User: The target is protocatechuate 3,4-dioxygenase subunit alpha from Spongiactinospora.

Target sequence: MGALEGGATAATPTPSQTVGPFFGHALPYPEGPWAVPEDHPGAIELRGRVLDGAGVPVPDALLEICQPGIFGRCPTDPDGRYVFRTARPATYISMLVFARGLLKPVWTRVYLNDDDPFLATLDEPRRATLVARPEDGFYHFDVRLQGEGETVFLAV

Starting minibinder: GSSSEELSKEELVKKVVEIVRRGQRVLGLRLGKLPENAPASAIIERDGDKAELDIYIPKDGDIKKRRRVVPLSELKEFLKELV

In silico complex, binder last:
């Protein structure tokens, strides 16, 4: 099985991490979540939460998404929620998540369906963590940093 | 007028350097400008008299990581080129 496209492999599950007192600060900007204009043909909204290993929302996370020529950045709100408006991906949306509880950011992919060759290399529970759920007017994608249902993260 | 609402590029760099010099960690600093330069984010952390930077760069729809180590005395000028 060649990894010609993307060129990525699944990383091992995120280990339990403890980060001592530190504070850096992400620099979100007001237009960050809006990676494409509101009238962009075929634009989608992507929404969800960042959750820790206990299923608790992470209010001090920063998410970044990218696709060719497209970039978005959104901090989580007090309930761990994020939102993006972006282009429908040809394959997937790359997502990078920074959080105070992580020593390094984690990288994942958001797929809108499950027919990609990379997904076929994962067993069903892990594959499912990478596929966004369609809702009325948006796609739902939670990032679970650790524990039951931990999102598959890729090696950077 | 007052500039209480937004930090200039220079004020931002000064603040980041101050945070790093105190041994605190900076997360998610935006580097570069859209759309010509892919925006990048960094984790910056002090190690002795040096700053260690992991820089995460969007490229071709994926993420690339570059690691840099610069003396703390040079961090300000280094960041000016990136912010």
């Amino acid at each position: 099985m060649g990894a010609l496209e993307g060129g990525a492999t699944a990383a091992t599950p995120t280990p339990s991490q403890t980060v001592g007192p530190f504070f850096g600060h992400a620099l979100p900007y007001p237009e960050g979540p809006w990676a494409v204009p509101e009238d962009h043909p075929g634009a989608i909204e992507l929404r969800g939460r960042v959750l820790d290993g206990a299923g608790v929302p992470v209010p001090d996370a920063l998410l970044e998404i990218c696709q060719p020529g497209i970039f978005g950045r959104c901090p989580t709100d007090p309930d761990g929620r994020y939102v993006f408006r972006t282009a429908r991906p040809a394959t997937y949306i790359s997502m990078l998540v920074f959080a105070r509880g992580l020593l390094k950011p984690v990288w994942t992919r958001v797929y809108l369906n499950d027919d990609d060759p990379f997904l076929a290399t994962l067993d069903e529970p892990r594959r499912a963590t990478l596929v966004a759920r369609p809702e009325d007017g948006f796609y739902h994608f939670d990032v679970r940093l650790q524990g039951e249902g931990e999102t598959v993260f890729l090696a950077v | 007028g007052s500039s209480s609402e937004e930090l200039s590029k220079e004020e931002l760099v000064k603040k980041v350097v101050e945070i790093v010099r105190r041994g605190q960690r900076v997360l998610g600093l935006r580097l570069g400008k859209l759309p010509e330069n892919a925006p990048a984010s960094a984790i910056i952390e002090r190690d002795g008299d040096k700053a260690e930077l992991d820089i995460y760069i969007p490229k071709d729809g994926d993420i690339k990581k570059r690691r840099r180590v610069v003396p703390l005395s040079e961090l300000k000028e280094f960041l000016k080129e990136l912010v």

All complexes and binding outcomes here are computed predictions, not measurements.

What happens with asparagine in place of the binder's Ser41, proline in place of Ile43, lysine in place of Tyr56 and tyrosine in place of Gly61?

Model: This variant ranks far lower than the start and has no reliable pose. Originally, Ser41 hydrogen-bonds to target Glu64 and Arg73, while Ile43 and Tyr56 cover target Phe98 and Pro105. Proline may disrupt its strand and lysine may suit that nonpolar patch poorly, but their effects cannot be separated.

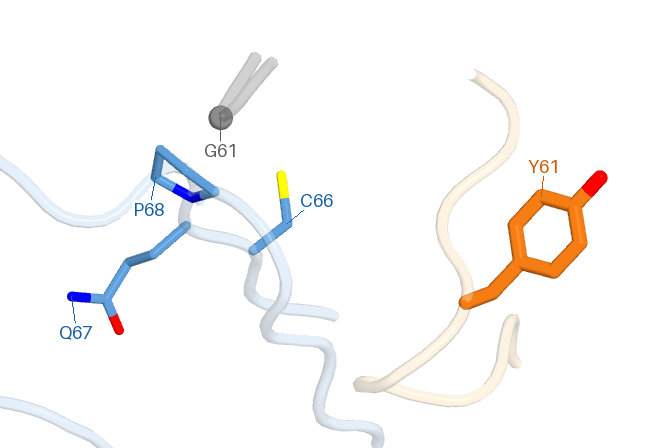
Tyrosine in place of Gly61, overlaid on the starting pose near target Cys66, Gln67 and Pro68, with old side chains gray, new ones orange and target residues blue. Only one of the repeated predictions is pictured each time, with dashes for its possible hydrogen bonds; some don't hold up in repeat predictions, and the text doesn't count them.

User: What about arginine in place of Pro39 and glutamate in place of Asp54?

Model: The pair is predicted to be neutral. Arg39 reaches target Phe71 and the longer Glu54 forms a salt bridge with target Lys104, but binder Ile63 leaves target Leu96, perhaps offsetting the gains. The start remains the reference.

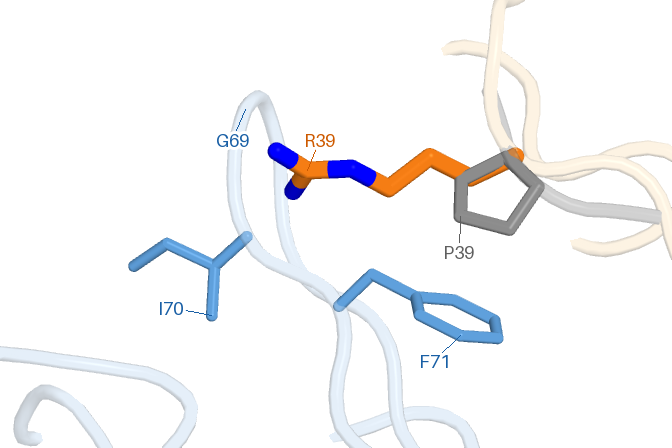
Arginine in place of Pro39, with target Ile70 and Phe71.

User: Proline in place of Gln24, methionine in place of Arg25, serine in place of Asp60 and alanine in place of Asp62?

Model: These are expected to reduce affinity. The binder shifts, and Met25 loses arginine's hydrogen bonds to the backbone of target Leu102 and Leu103. Ala62 touches target Trp107 but cannot keep aspartate's bonds to target Tyr92 and Ser94.

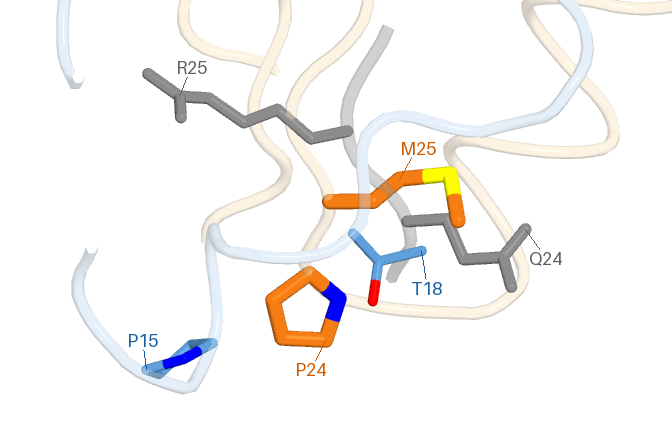
Methionine in place of Arg25 and proline in place of Gln24, overlaid on the new pose near target Pro15 and Thr18.

User: Isoleucine in place of Leu27, histidine in place of Arg30, serine in place of Tyr56 and arginine in place of Lys65?

Model: The set is computed to be strongly unfavorable, with no dependable pose. Serine is much too small to cover target Leu96, Phe98, Pro105 and Val156 as Tyr56 does, which may contribute.

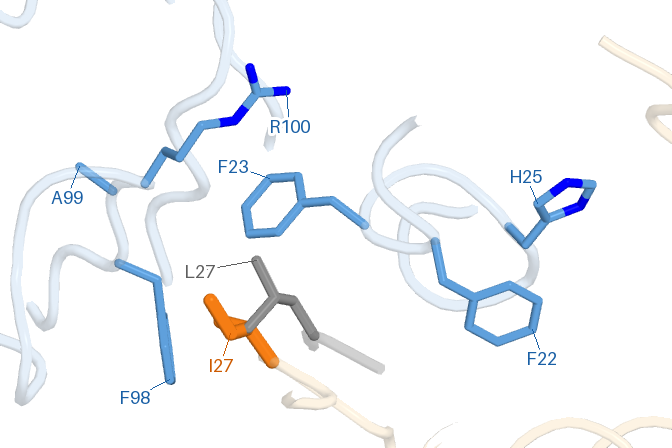
Isoleucine in place of Leu27, with target Phe22, Phe23 and Phe98.

User: Histidine in place of Gly61 and tyrosine in place of Ile63?

Model: This variant is inferior by the score. His61 meets target Pro68 and Tyr92, and Tyr63 adds target Trp107, but the binder moves and its Asp62 loses target Tyr92. The rings may need more room than the original pose allows.

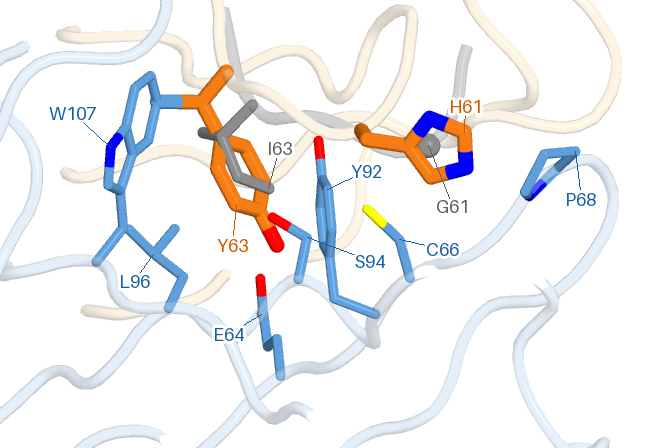
Tyrosine in place of Ile63 and histidine in place of Gly61, with target Pro68, Tyr92 and Trp107.

User: Phenylalanine in place of Gly61 and valine in place of Asp62?

Model: The pair is predicted to be deleterious. Phe61 lies against target Pro68 and Tyr92, but the pose again moves, and nonpolar Val62 cannot reproduce aspartate's hydrogen bonds.

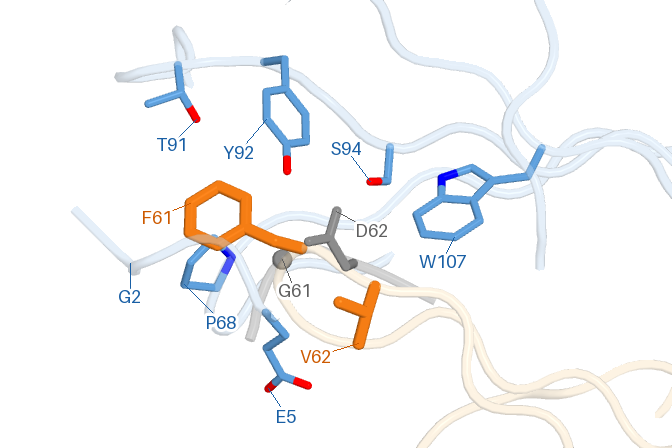
Phenylalanine in place of Gly61 and valine in place of Asp62, with target Pro68, Tyr92 and Ser94.

User: Lysine in place of Leu12, glutamate in place of Lys14, serine in place of Leu27 and tryptophan in place of Leu34?

Model: Together they are expected to enhance affinity, and this variant becomes the reference. None of the new side chains makes a firm contact, and position 34 loses target Phe71. The benefit may be indirect: binder Gly28 gains a backbone hydrogen bond to target Arg73, Asp62 a salt bridge with target Arg109, and Ile63 contact with target Val156.

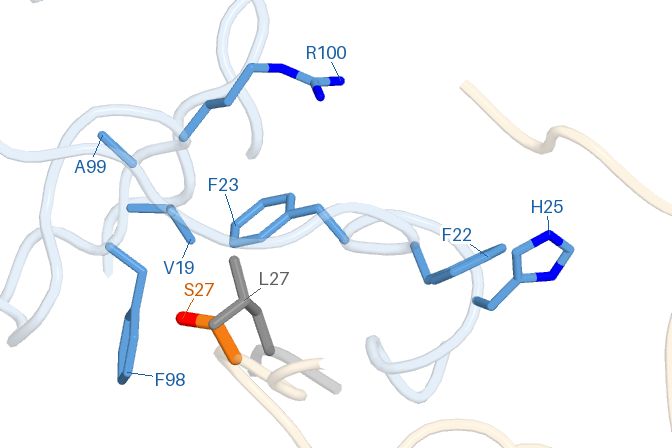
Serine in place of Leu27, with target Phe22, Phe23 and Phe98.

User: Isoleucine in place of Arg25, valine in place of Ser27, phenylalanine in place of Leu29 and valine in place of Ile63?

Model: This ranks lower than the new reference. Val27 gains target Phe98, but the binder shifts and Ile25 loses target Leu103. The shorter Val63 keeps target Trp107 while giving up Leu96 and Val156, suggesting that it underfills this site.

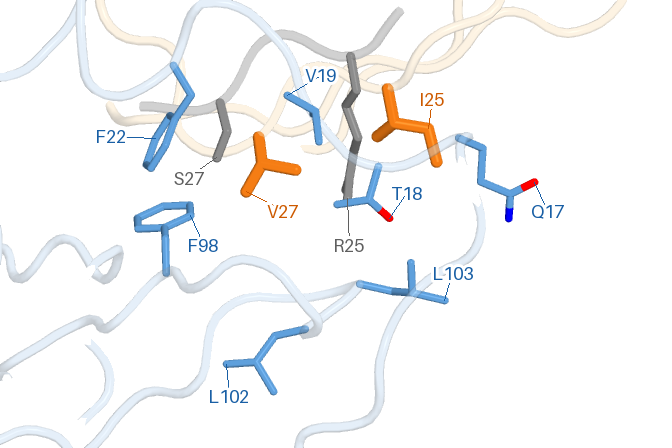
Isoleucine in place of Arg25 and valine in place of Ser27, with target Val19, Phe98 and Leu103.

User: Isoleucine in place of Asp62 and tryptophan in place of Lys65?

Model: They are expected to reduce affinity sharply, and no pose is trustworthy. Isoleucine cannot supply aspartate's bonds to target Tyr92 and Arg109, and tryptophan may be too bulky where Lys65 meets target Val156.

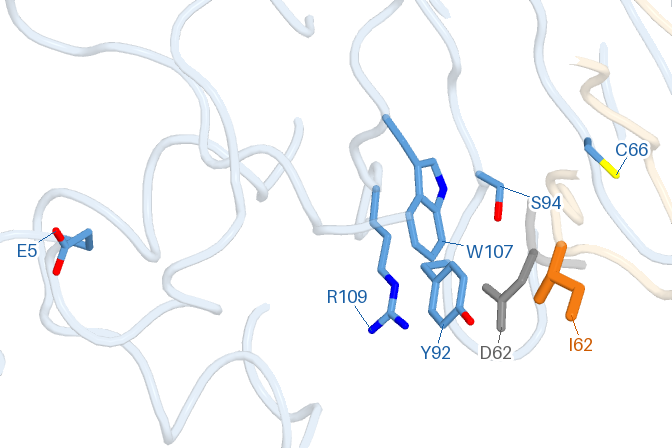
Isoleucine in place of Asp62, with target Tyr92, Trp107 and Arg109.

User: Isoleucine in place of Lys15, glutamine in place of Val26, and arginine in place of both Ser41 and Tyr56?

Model: The variant is far inferior by the score, with its placement uncertain. Arg41 would bring bulk and positive charge near target Arg73, and Arg56 would put charge on the nonpolar patch around target Leu96. Either could hurt.

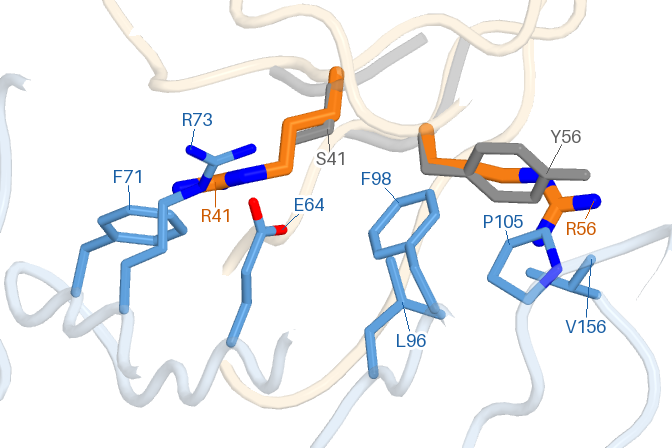
Arginine in place of Ser41 and Tyr56, overlaid on the reference pose near target Glu64, Arg73 and Leu96.

User: Phenylalanine in place of Leu29 and histidine in place of Pro58?

Model: This pair is computed to be favorable and is carried forward. His58 keeps proline's contacts with target Cys66 and Phe71, reaches Leu96 and hydrogen-bonds to Glu64. A polar ring plausibly suits this mix of acidic and nonpolar neighbors. Phe29 makes no lasting contact here, though its contribution is not isolated.

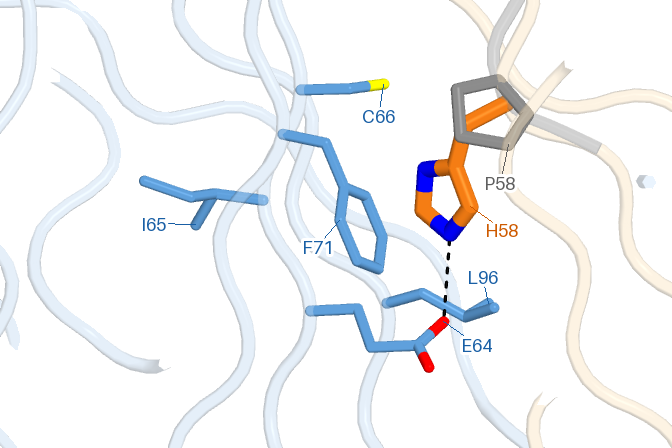
Histidine in place of Pro58, with target Glu64, Cys66, Phe71 and Leu96.

User: Tryptophan in place of Ser4, asparagine in place of Glu5, valine in place of Leu7 and isoleucine in place of Arg25?

Model: The ranking hardly moves, so the reference stays. The first three positions only graze the target to begin with. Ile25 gives up the hydrogen bonds to target Leu102 and Leu103, suggesting that these are dispensable here.

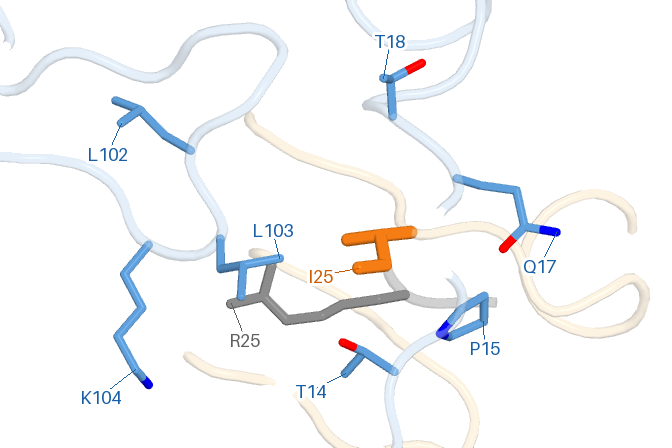
Isoleucine in place of Arg25, with target Gln17, Thr18 and Leu103.

User: Phenylalanine in place of Arg25 and arginine in place of His58?

Model: These are predicted to be strongly deleterious. Arg58 forms a salt bridge with target Glu64 but loses Phe71 and Leu96, and Phe25 touches target Leu103 without hydrogen bonding. The binder shifts, and its Tyr56 leaves target Phe98. Charge pairing apparently cannot compensate for the lost packing.

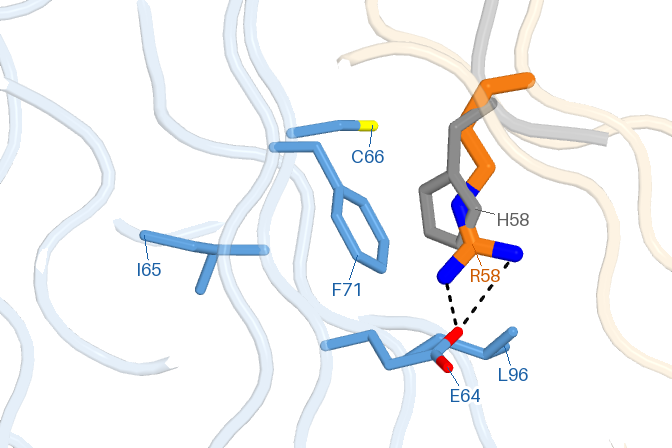
Arginine in place of His58, with target Glu64, Phe71 and Leu96.

User: Leucine in place of both Arg30 and Gly32?

Model: The variant ranks higher and takes over as the reference. Arg30 touches only target Phe71, whereas Leu30 also rests against target Tyr29 and Arg73. Leu32 adds contact with that tyrosine where glycine offers none. The leucines likely help by covering aromatic surface and removing a positive charge near target Arg73.

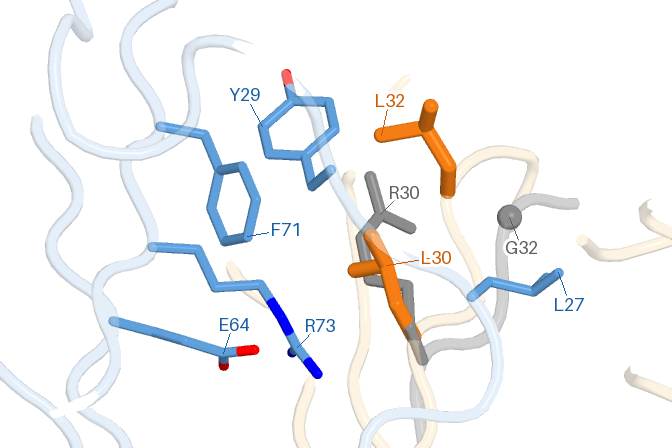
Leucine in place of Arg30 and Gly32, with target Tyr29, Phe71 and Arg73.

User: Arginine in place of Lys9, asparagine in place of Ser27, isoleucine in place of Leu30 and glutamine in place of His58?

Model: This combination ranks much lower. Ile30 keeps leucine's partners, but Arg9 loses target Leu27, and Gln58 loses target Leu96 while still bonding to Glu64. Binder Gly61 and Asp62 also lose their bonds to target Ser94, Tyr92 and Arg109, so the damage seems to spread beyond the substitutions.

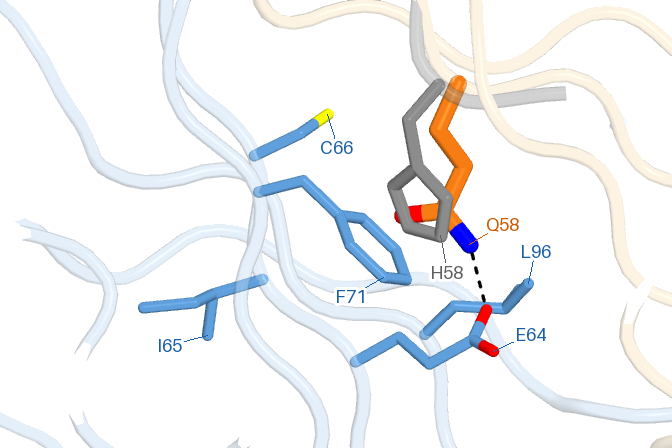
Glutamine in place of His58, with target Glu64, Phe71 and Leu96.

User: Tryptophan in place of both Gly28 and Pro39?

Model: A large drop in affinity is expected. Trp39 adds target Tyr29, but Trp28 loses glycine's backbone bond to target Arg73. Binder Leu30 leaves that arginine, Leu32 leaves the tyrosine and Asp62 loses its salt bridge, consistent with crowding by the large rings.

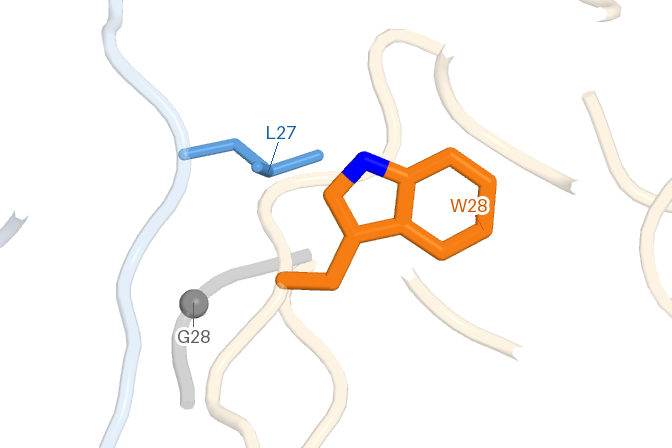
Tryptophan in place of Gly28, overlaid on the new pose near target Leu27.

User: Alanine in place of Val26 and aspartate in place of Ser27?

Model: They are predicted to be neutral. Position 26 stays clear of the target, and Asp27 gains contact with target Phe23 while binder Lys12 loses target Ala26 and Leu27, possibly an even trade.

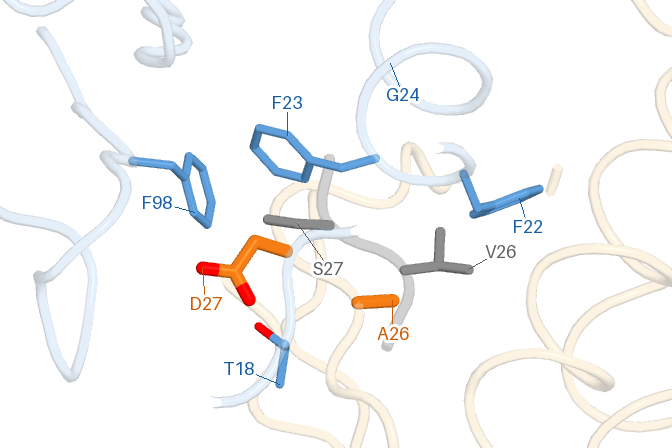
Aspartate in place of Ser27 and alanine in place of Val26, with target Phe22 and Phe23.

User: Arginine in place of Lys12 and lysine in place of Arg25?

Model: The score is essentially unchanged. Both keep their charge, and Lys25 preserves the bond to target Leu103's backbone. Arg12 keeps target Pro28 but loses Ala26 and Leu27 at no evident cost.

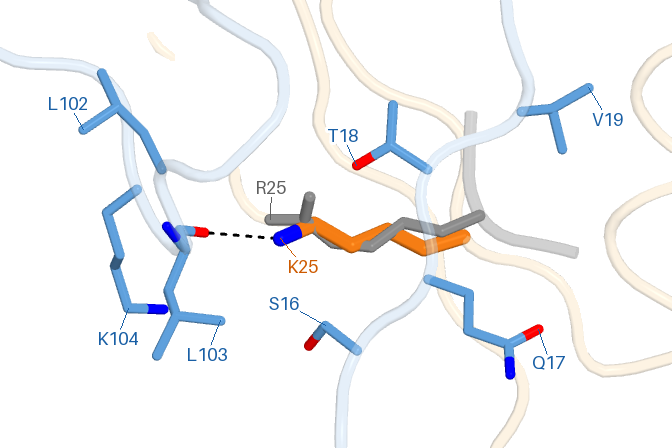
Lysine in place of Arg25, with target Gln17 and Leu103.

User: Glutamate in place of Lys12 and isoleucine in place of Phe29?

Model: This variant ranks about level with the reference. Both new residues touch target Leu27 and lose Ala26, suggesting that this edge tolerates even a charge reversal.

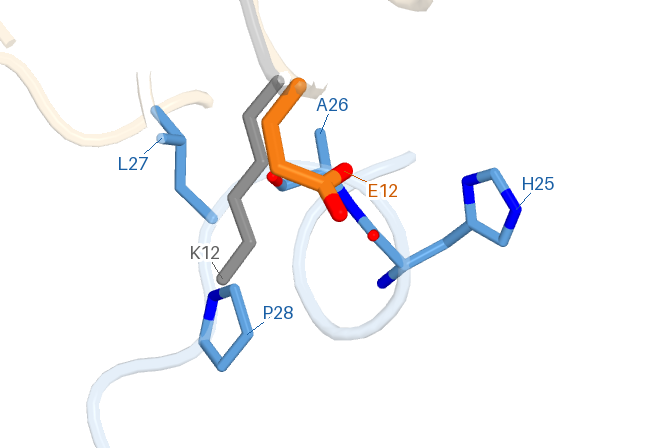
Glutamate in place of Lys12, with target Ala26, Leu27 and Pro28.

User: Which design is best overall?

Model: The variant that introduces Leu30 and Leu32, which also inherits Lys12, Glu14, Ser27, Phe29, Trp34 and His58. It ranks far higher than the start, and its interface is predicted with confidence.

Final sequence: GSSSEELSKEEKVEKVVEIVRRGQRVSGFLLLKWPENAPASAIIERDGDKAELDIYIHKDGDIKKRRRVVPLSELKEFLKELV

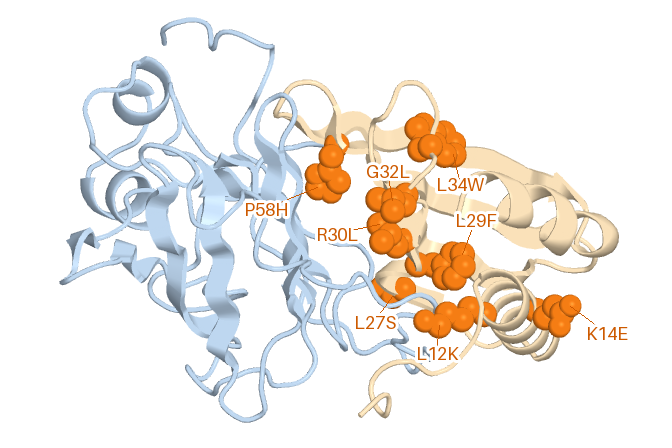
The final complex, with the target pale blue, the binder pale orange and side chains that differ from the start as orange spheres.

User: What does this target want from a binder?

Model: The predictions favor strands that present mostly nonpolar side chains, with a few well-placed polar partners. Binder Ile43, Tyr56 and Ile63 cover target Leu96, Phe98, Pro105, Trp107 and Val156, while leucines at 30 and 32 cover target Tyr29 and, from 30, Phe71. Histidine at 58 combines packing with a hydrogen bond to target Glu64. Small Ser41 bonds to target Glu64 and Arg73, acidic Asp62 pairs with target Tyr92 and Arg109, and glycines at 28 and 61 offer backbone bonds to target Arg73 and Ser94.

The predictions disfavor rings in place of those glycines, small or charged residues at 56, nonpolar ones at 62, and arginine or glutamine at 58. Binder positions 12, 25 and 27 appear more forgiving. Because every variant combines substitutions, each single-position preference remains an inference.